Client: The target is a GNAT acetyltransferase domain-containing protein from an unclassified Curtobacterium: MDLAEPTDRTLFVEFLTTNRFPFHVSASPTRGAIEKRIDDGAFASPEHAVFRVDVDGALTGIVVLDDLDDDAPMIDIRLAEPSRGNGIGTVLVGALADHVFAAFPDITRIEAQTRDDNVAMRKALARNSWVQEAHYRRTWPVDGGAPRDSVAYGILREDHLSGTTTPFLTDVPRRA

The starting nanobody is: EVQLVESGGGLVQAGGSLRLSCVASGIPVEIALLAWYRQPPGNERDWVATILLRHTDYADSVKGRFTVSRDNAKNTLYLQMNSLEPEDTATYYCWDIVRKIWGQGTLVTVSS

This is the structural model for those sequences.
Amino acid sequence: MDLAEPTDRTLFVEFLTTNRFPFHVSASPTRGAIEKRIDDGAFASPEHAVFRVDVDGALTGIVVLDDLDDDAPMIDIRLAEPSRGNGIGTVLVGALADHVFAAFPDITRIEAQTRDDNVAMRKALARNSWVQEAHYRRTWPVDGGAPRDSVAYGILREDHLSGTTTPFLTDVPRRA
Amino acid sequence: EVQLVESGGGLVQAGGSLRLSCVASGIPVEIALLAWYRQPPGNERDWVATILLRHTDYADSVKGRFTVSRDNAKNTLYLQMNSLEPEDTATYYCWDIVRKIWGQGTLVTVSS
């Protein structure tokens, strides 16, 4: 998507305003808030990319990539409400990683963060070989409540391609 | 016009196997986001499995026993059910998630 193009901008704004995102900072974003973010360059190339997720010709989701000038971009996935809670997240996360690694051959990993209580997204990521790399306490603002925790996940290109999980060292080495 | 037609249901003994088919028209199953659901007698429909491209996901209750696949030349989605248990007794539906179109269902009865 190119959000400078009026048709793409309208589609993007309509998707975000006609769906609810209960685990995002703004669960029901307003048109004005979204348009201000667009105008402030929050989605501007080349550092950002916006994808529509079209399944069989129907708009099913929107994906935003941040930090594309890095070898480890951050991903924000938003699905239409009817497409949640039934294995859809798992298959979409897998297909999305296929696309991102193919479209950006220089990146080596993808990062995602989600609220700690977003169990469906955490399962979708784990089932696609993403690894939880961090747990951040009270980092996720919520409307009308105390901040929630967030968790960060990563997927390595080679692990995605092979379906494996490259382990990392979790213990501090002991001196002899 | 999108239509989904399930078949292959029947009576089977516990521990047995059955393969369900869902023949699609009006959509190519190769690129469609499709699911299997089941409705046990007197209960709501439960999610069973979802497929998109090479990716699949399964409900925990069927994982390891059921497998989704498709034949793009026949435009058909399959559900292979192994190690069947009486609690698998249900009407099975295929579902086009994006278009919100159900098939008519096929009944599977698992006897003890």

How does it sit?

Consultant: Every structure and outcome here is computed, so treat each as plausible but untested. Numbering is sequential along each chain. The binder's CDR2 lies along the target helix spanning Ile88 to Asp98, its framework meets the loop at Asn86, and CDR1 and CDR3 reach the strand bearing Val55.

Client: Take a candidate with R54Y. The binder's Arg54 forms a salt bridge with target Asp98.

Consultant: Predicted binding is much weaker, and no reliable pose emerges. Neutral tyrosine cannot replace that charge pair, which probably matters.

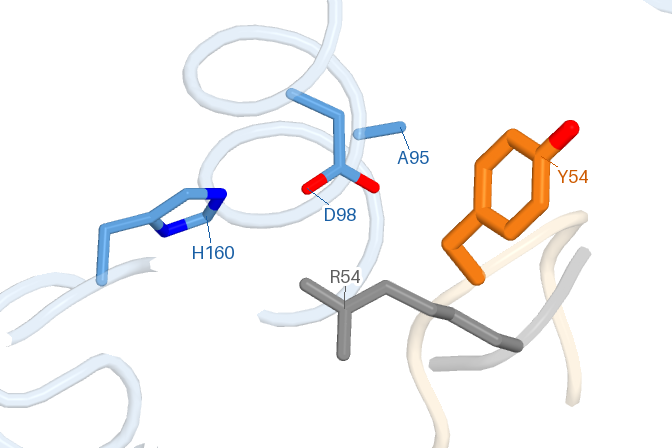
R54Y overlaid on the earlier pose near target Asp98 and His160, with the old side chain gray, the new orange and target residues blue. In every panel, a dashed line is a polar contact in that particular model; the text counts only contacts that most of the models share.

Client: What about I31S with L33F? In CDR1, Ile31 grazes target Val55 and Asp56, while Leu33 rests on Val55 and Ile88.

Consultant: The pair weakens predicted binding. Phe33 additionally reaches Val91 and Leu92, and Ser31 only brushes Asp56. More contact need not mean a better fit, though either edit could be responsible.

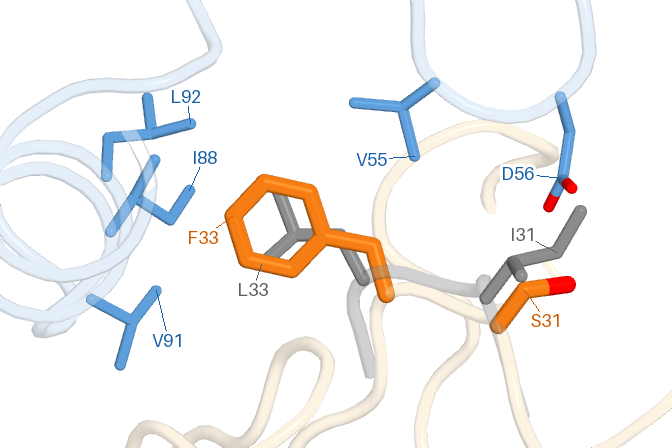
I31S and L33F beside target Val55, Asp56 and Ile88.

Client: And L53M? Leu53 in CDR2 just skims target Ala95.

Consultant: Predicted binding is about unchanged. Met53 makes no lasting contact, suggesting a peripheral position. The starting design remains the template.

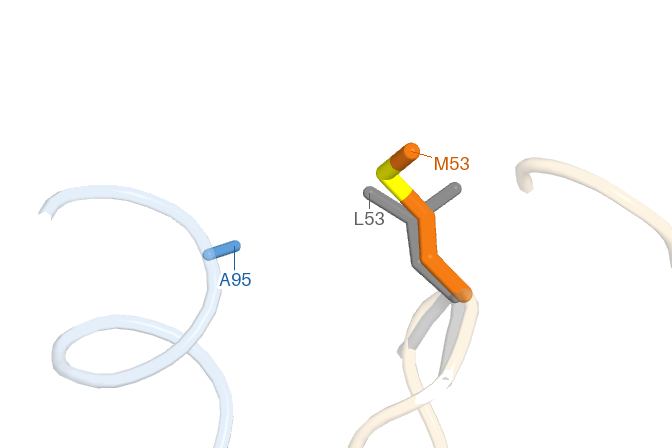
L53M near target Ala95.

Client: Its neighbor Leu52 leans on target Val91. What does L52W do?

Consultant: Predicted binding is stronger, and this becomes the template. Trp52 covers Val55, Val91, Leu92 and Ala95. Its broad ring likely buries a hydrophobic patch between strand and helix that leucine only partly covers.

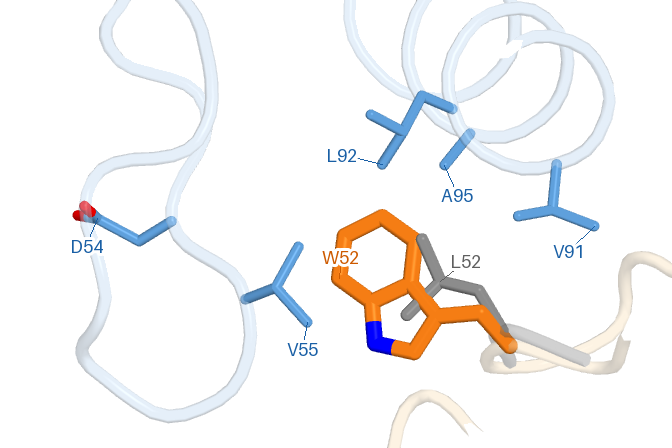
L52W among target Val55, Val91, Leu92 and Ala95.

Client: How about L33R, replacing the leucine against target Val55 and Ile88?

Consultant: Binding is predicted to be far weaker, with no dependable pose. Burying a charge against those nonpolar side chains is probably costly.

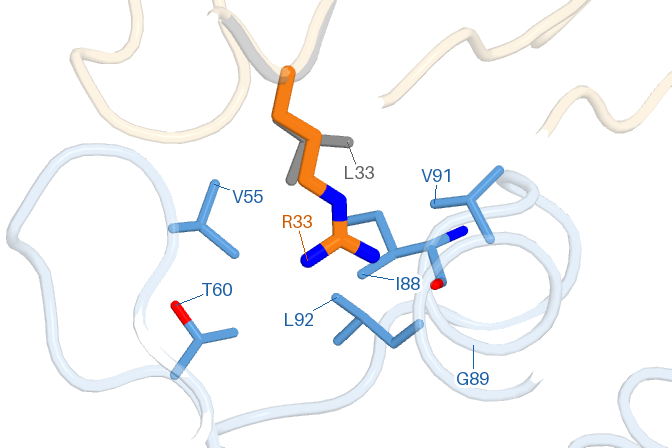
L33R overlaid on the earlier pose near target Val55 and Ile88.

Client: Suppose L33F, at that same spot, accompanies D57Y. Asp57 touches target Gly87, hydrogen-bonds to Thr90 and forms a salt bridge with Arg127.

Consultant: Predicted binding weakens sharply, and the pose is uncertain. Tyrosine gives up the charge pairing, a plausible cause, but Phe33 may contribute too.

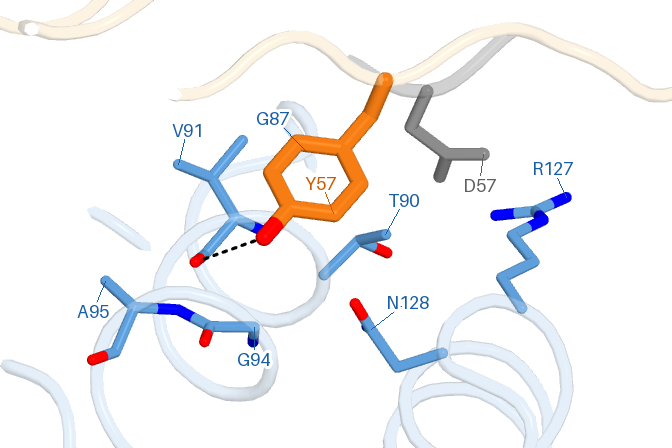
D57Y near target Gly87, Thr90 and Arg127.

Client: What of T56S? The binder's Thr56 lightly touches target Thr90 and Val91.

Consultant: Predicted binding holds level, so the template stays. Ser56 keeps both faint contacts, suggesting the missing methyl does little. Elsewhere, binder Asp96 sits near the like-charged target Asp56.

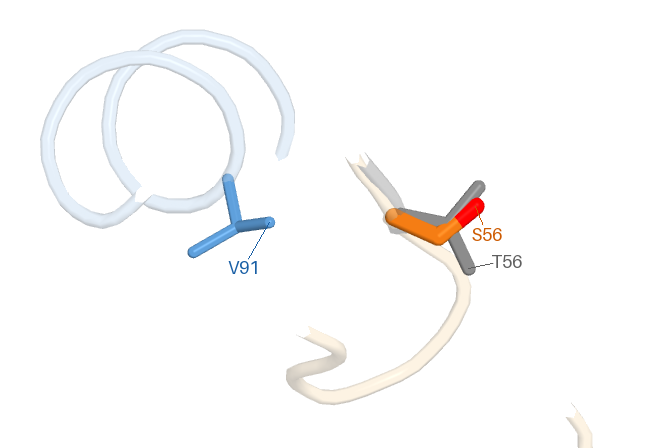
T56S beside target Val91.

Client: Consider L53V with H55F. Leu53 skims target Ala95. His55 lies on Val91, Gly94 and Ala95, hydrogen-bonding to the backbone of the latter two and to Asp98.

Consultant: Together they give weaker predicted binding. Val53 loses contact, while Phe55 keeps the packing and extends it to Asp98 and His160, but cannot make those hydrogen bonds. Their loss may be the cause, despite a new salt bridge from binder Asp60 to target Lys123.

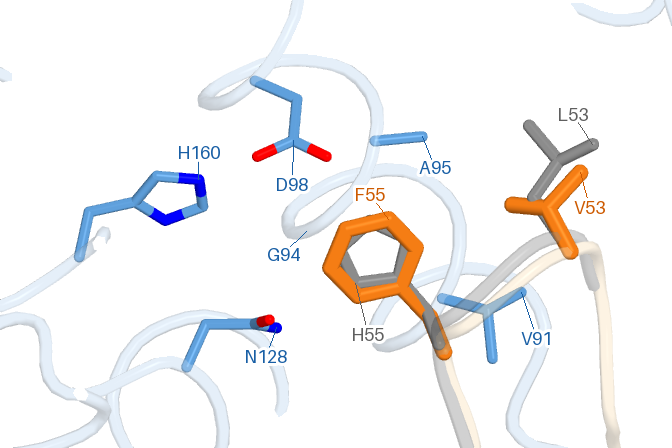
H55F and L53V near target Gly94, Ala95 and Asp98.

Client: And H55V with D57L, changing the residues bonded to the target helix and Arg127?

Consultant: Far weaker binding is predicted, without a trustworthy pose. Neither hydrocarbon side chain can hydrogen-bond or pair with a charge, which likely explains it, though their shares are inseparable.

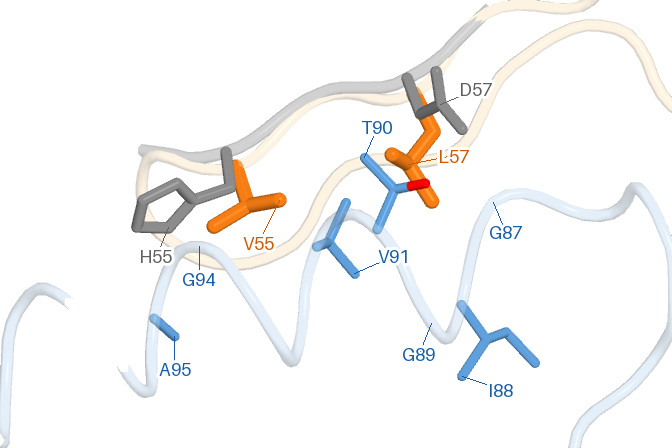
H55V and D57L overlaid on the earlier pose near target Thr90, Gly94 and Ala95.

Client: How does Y58K fare with V98I? Tyr58 grazes target Arg127, and the binder's Val98, in CDR3, rests on Val55.

Consultant: Predicted binding strengthens, and both edits enter the template. Lys58 still only grazes Arg127, while Ile98 reaches Ala58 as well as Val55. Its extra carbon may cover the strand better, but neither edit is tested alone.

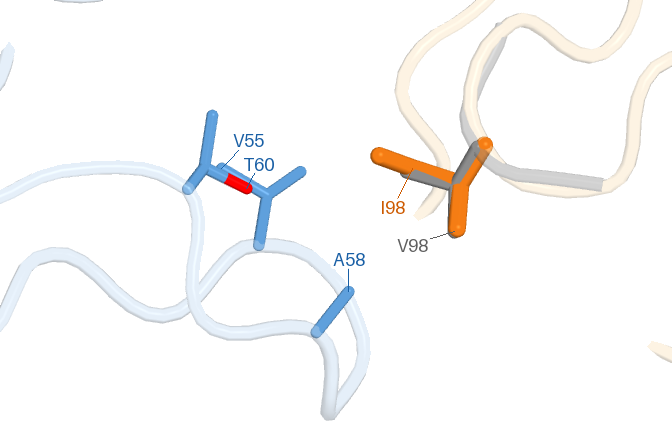
V98I beside target Val55, Ala58 and Thr60.

Client: Now I27T with T50N. Ile27 contacts target Asp56; Thr50 hydrogen-bonds to the Asn86 backbone and nestles against Gly87 and Val91.

Consultant: This candidate is much weaker in predicted binding, and its placement is unreliable. Asparagine may fit threonine's close quarters poorly, or shortening Ile27 may hurt.

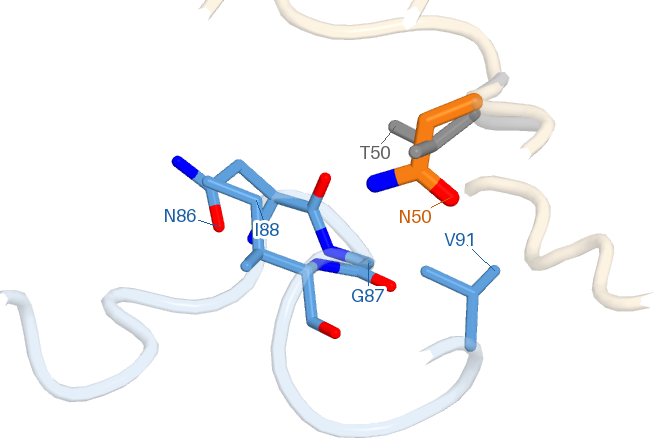
T50N overlaid on the earlier pose near target Asn86, Gly87 and Val91.

Client: What does R54W do, replacing the arginine paired with target Asp98?

Consultant: Predicted binding is weaker. Trp54 finds no stable contact. As with tyrosine, a ring seems a poor substitute for the positive charge.

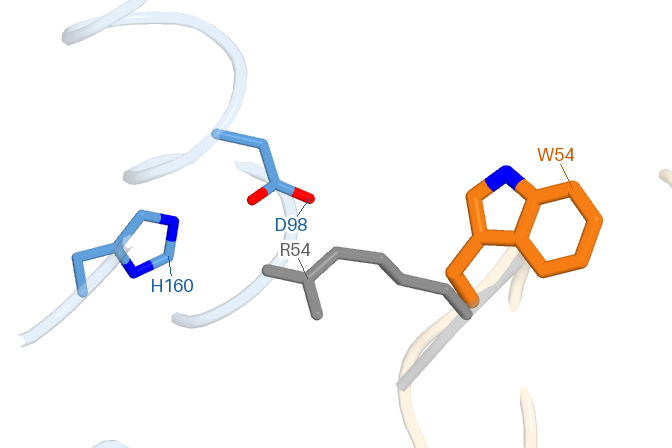
R54W near target Asp98 and His160.

Client: And I31L with W52L? Ile31 now lies against target Asp56, and Trp52 spans the hydrophobic patch.

Consultant: The prediction is weaker binding. Leu31 only brushes Val55 and Asp56, and Leu52 retains Val91 and Leu92 but loses Val55 and Ala95. That fits the earlier gain from tryptophan alone.

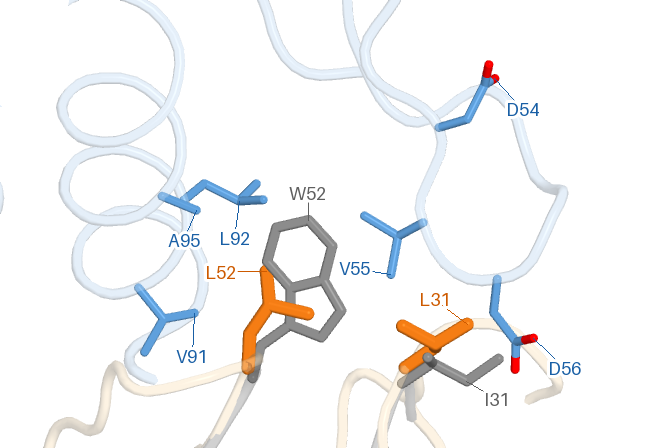
W52L and I31L near target Val55, Asp56, Val91 and Leu92.

Client: What if W52Q puts glutamine on that patch?

Consultant: Predicted binding becomes far weaker, with no convincing pose. A polar amide presumably suits this greasy surface less than either leucine or tryptophan.

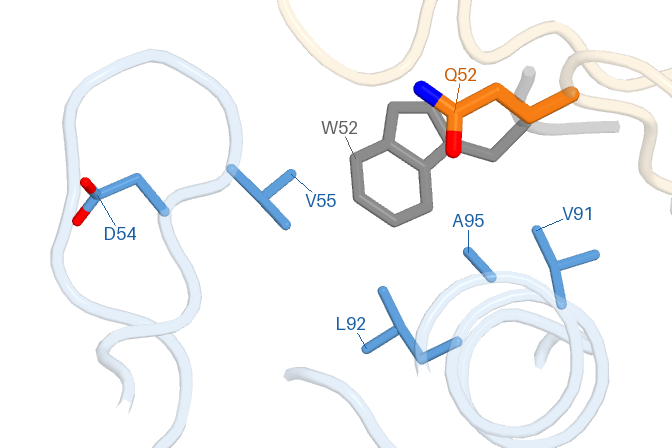
W52Q near target Val55, Val91, Leu92 and Ala95.

Client: Take R54N with I98L. Arg54 pairs with target Asp98, while Ile98 covers Val55 and Ala58.

Consultant: Binding comes out weaker in the prediction. Asn54 loses touch with the target, and Leu98 keeps only Val55. Either loss could matter.

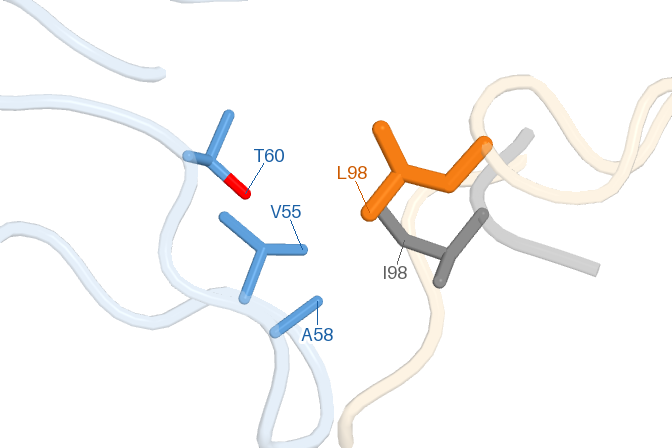
I98L beside target Val55 and Ala58.

Client: How about T50S, at the threonine meeting target Asn86, Gly87 and Val91?

Consultant: It weakens predicted binding. Ser50 preserves the backbone hydrogen bond but not the packing, so threonine's methyl probably matters here. Elsewhere, binder Tyr37 gains a hydrogen bond to Asn86, while Trp47 leaves Gly85 and Ile98 leaves Ala58.

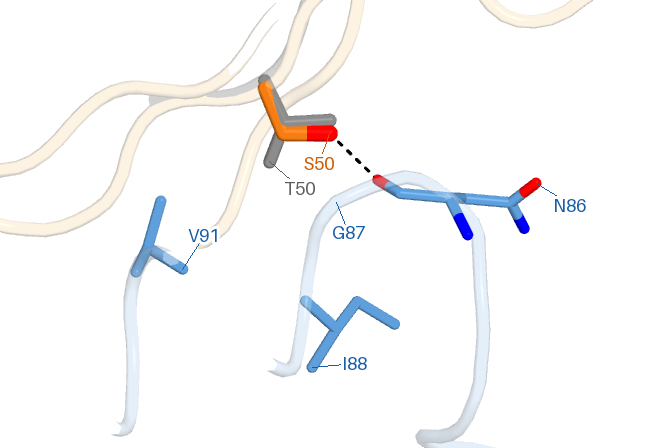
T50S near target Asn86, Gly87 and Val91.

Client: And P28D with I31K in CDR1? Pro28 has no regular contact, and Ile31 lies against target Asp56.

Consultant: Predicted binding is stronger, making this the template. Asp28 stays clear of the target and Lys31 merely brushes Asp56, while Tyr37 bonds to Asn86 and Trp47 leaves Gly85. Lysine near an acid could help, but the contacts don't explain the gain.

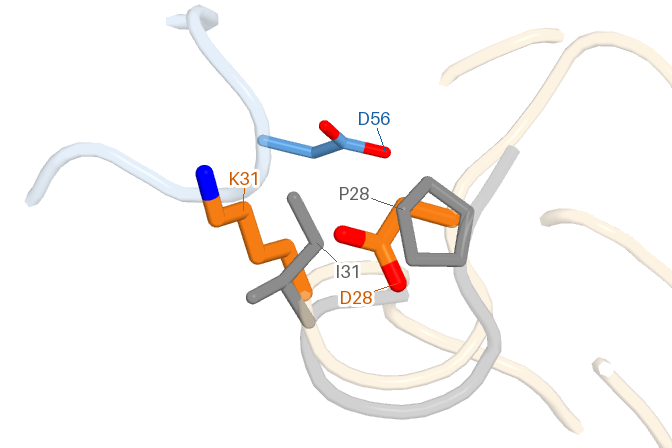
I31K and P28D near target Asp56.

Client: What about D57W with R99N? Asp57 engages target Thr90 and Arg127, and Arg99 in CDR3 forms a salt bridge with Asp56.

Consultant: Much weaker binding is predicted, and no pose is credible. Removing two salt bridges is a likely reason, though tryptophan's bulk may also interfere.

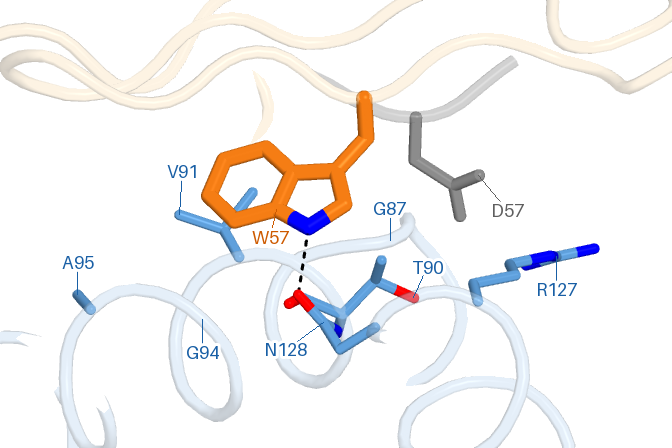
D57W near target Gly87, Thr90 and Arg127.

Client: Which design is best overall?

Consultant: The template carrying L52W, Y58K, V98I, P28D and I31K. Its predicted binding is far stronger than the start's, with a confidently modelled interface: EVQLVESGGGLVQAGGSLRLSCVASGIDVEKALLAWYRQPPGNERDWVATIWLRHTDKADSVKGRFTVSRDNAKNTLYLQMNSLEPEDTATYYCWDIIRKIWGQGTLVTVSS

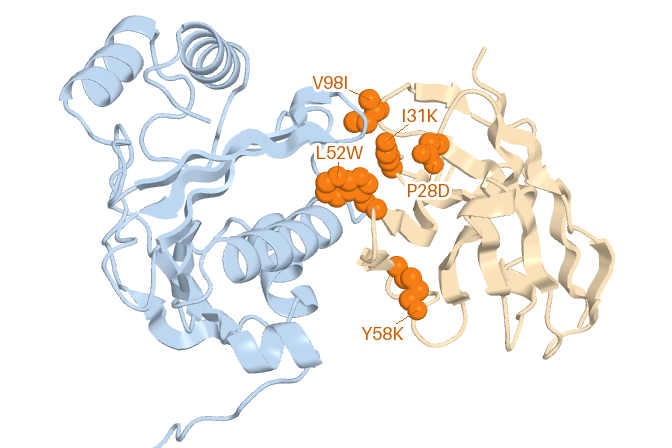
The final complex, with the target pale blue, the binder pale orange and changed side chains as orange spheres.

Client: So what does this target want?

Consultant: The predictions favor a hydrophobic center: binder Trp52 across target Val55, Val91, Leu92 and Ala95, with Leu33 and Ile97 on Ile88, and isoleucine at 98 along the strand. At the Asn86 loop, they favor Thr50, offering both hydroxyl and methyl, alongside Tyr37 and Trp47.

Around that center, they favor polar partners: binder Arg54 and His55 for target Asp98 and its helix, Asp57 for Thr90 and Arg127, and Arg99 for Asp56. Evidence for His55, Asp57 and Arg99 comes only from paired edits. Binder positions 53 and 56 tolerate the conservative single edits tried.

They argue against charge at 33, a polar amide at 52, trimming Thr50, and trading salt bridges or hydrogen bonds for hydrophobic bulk.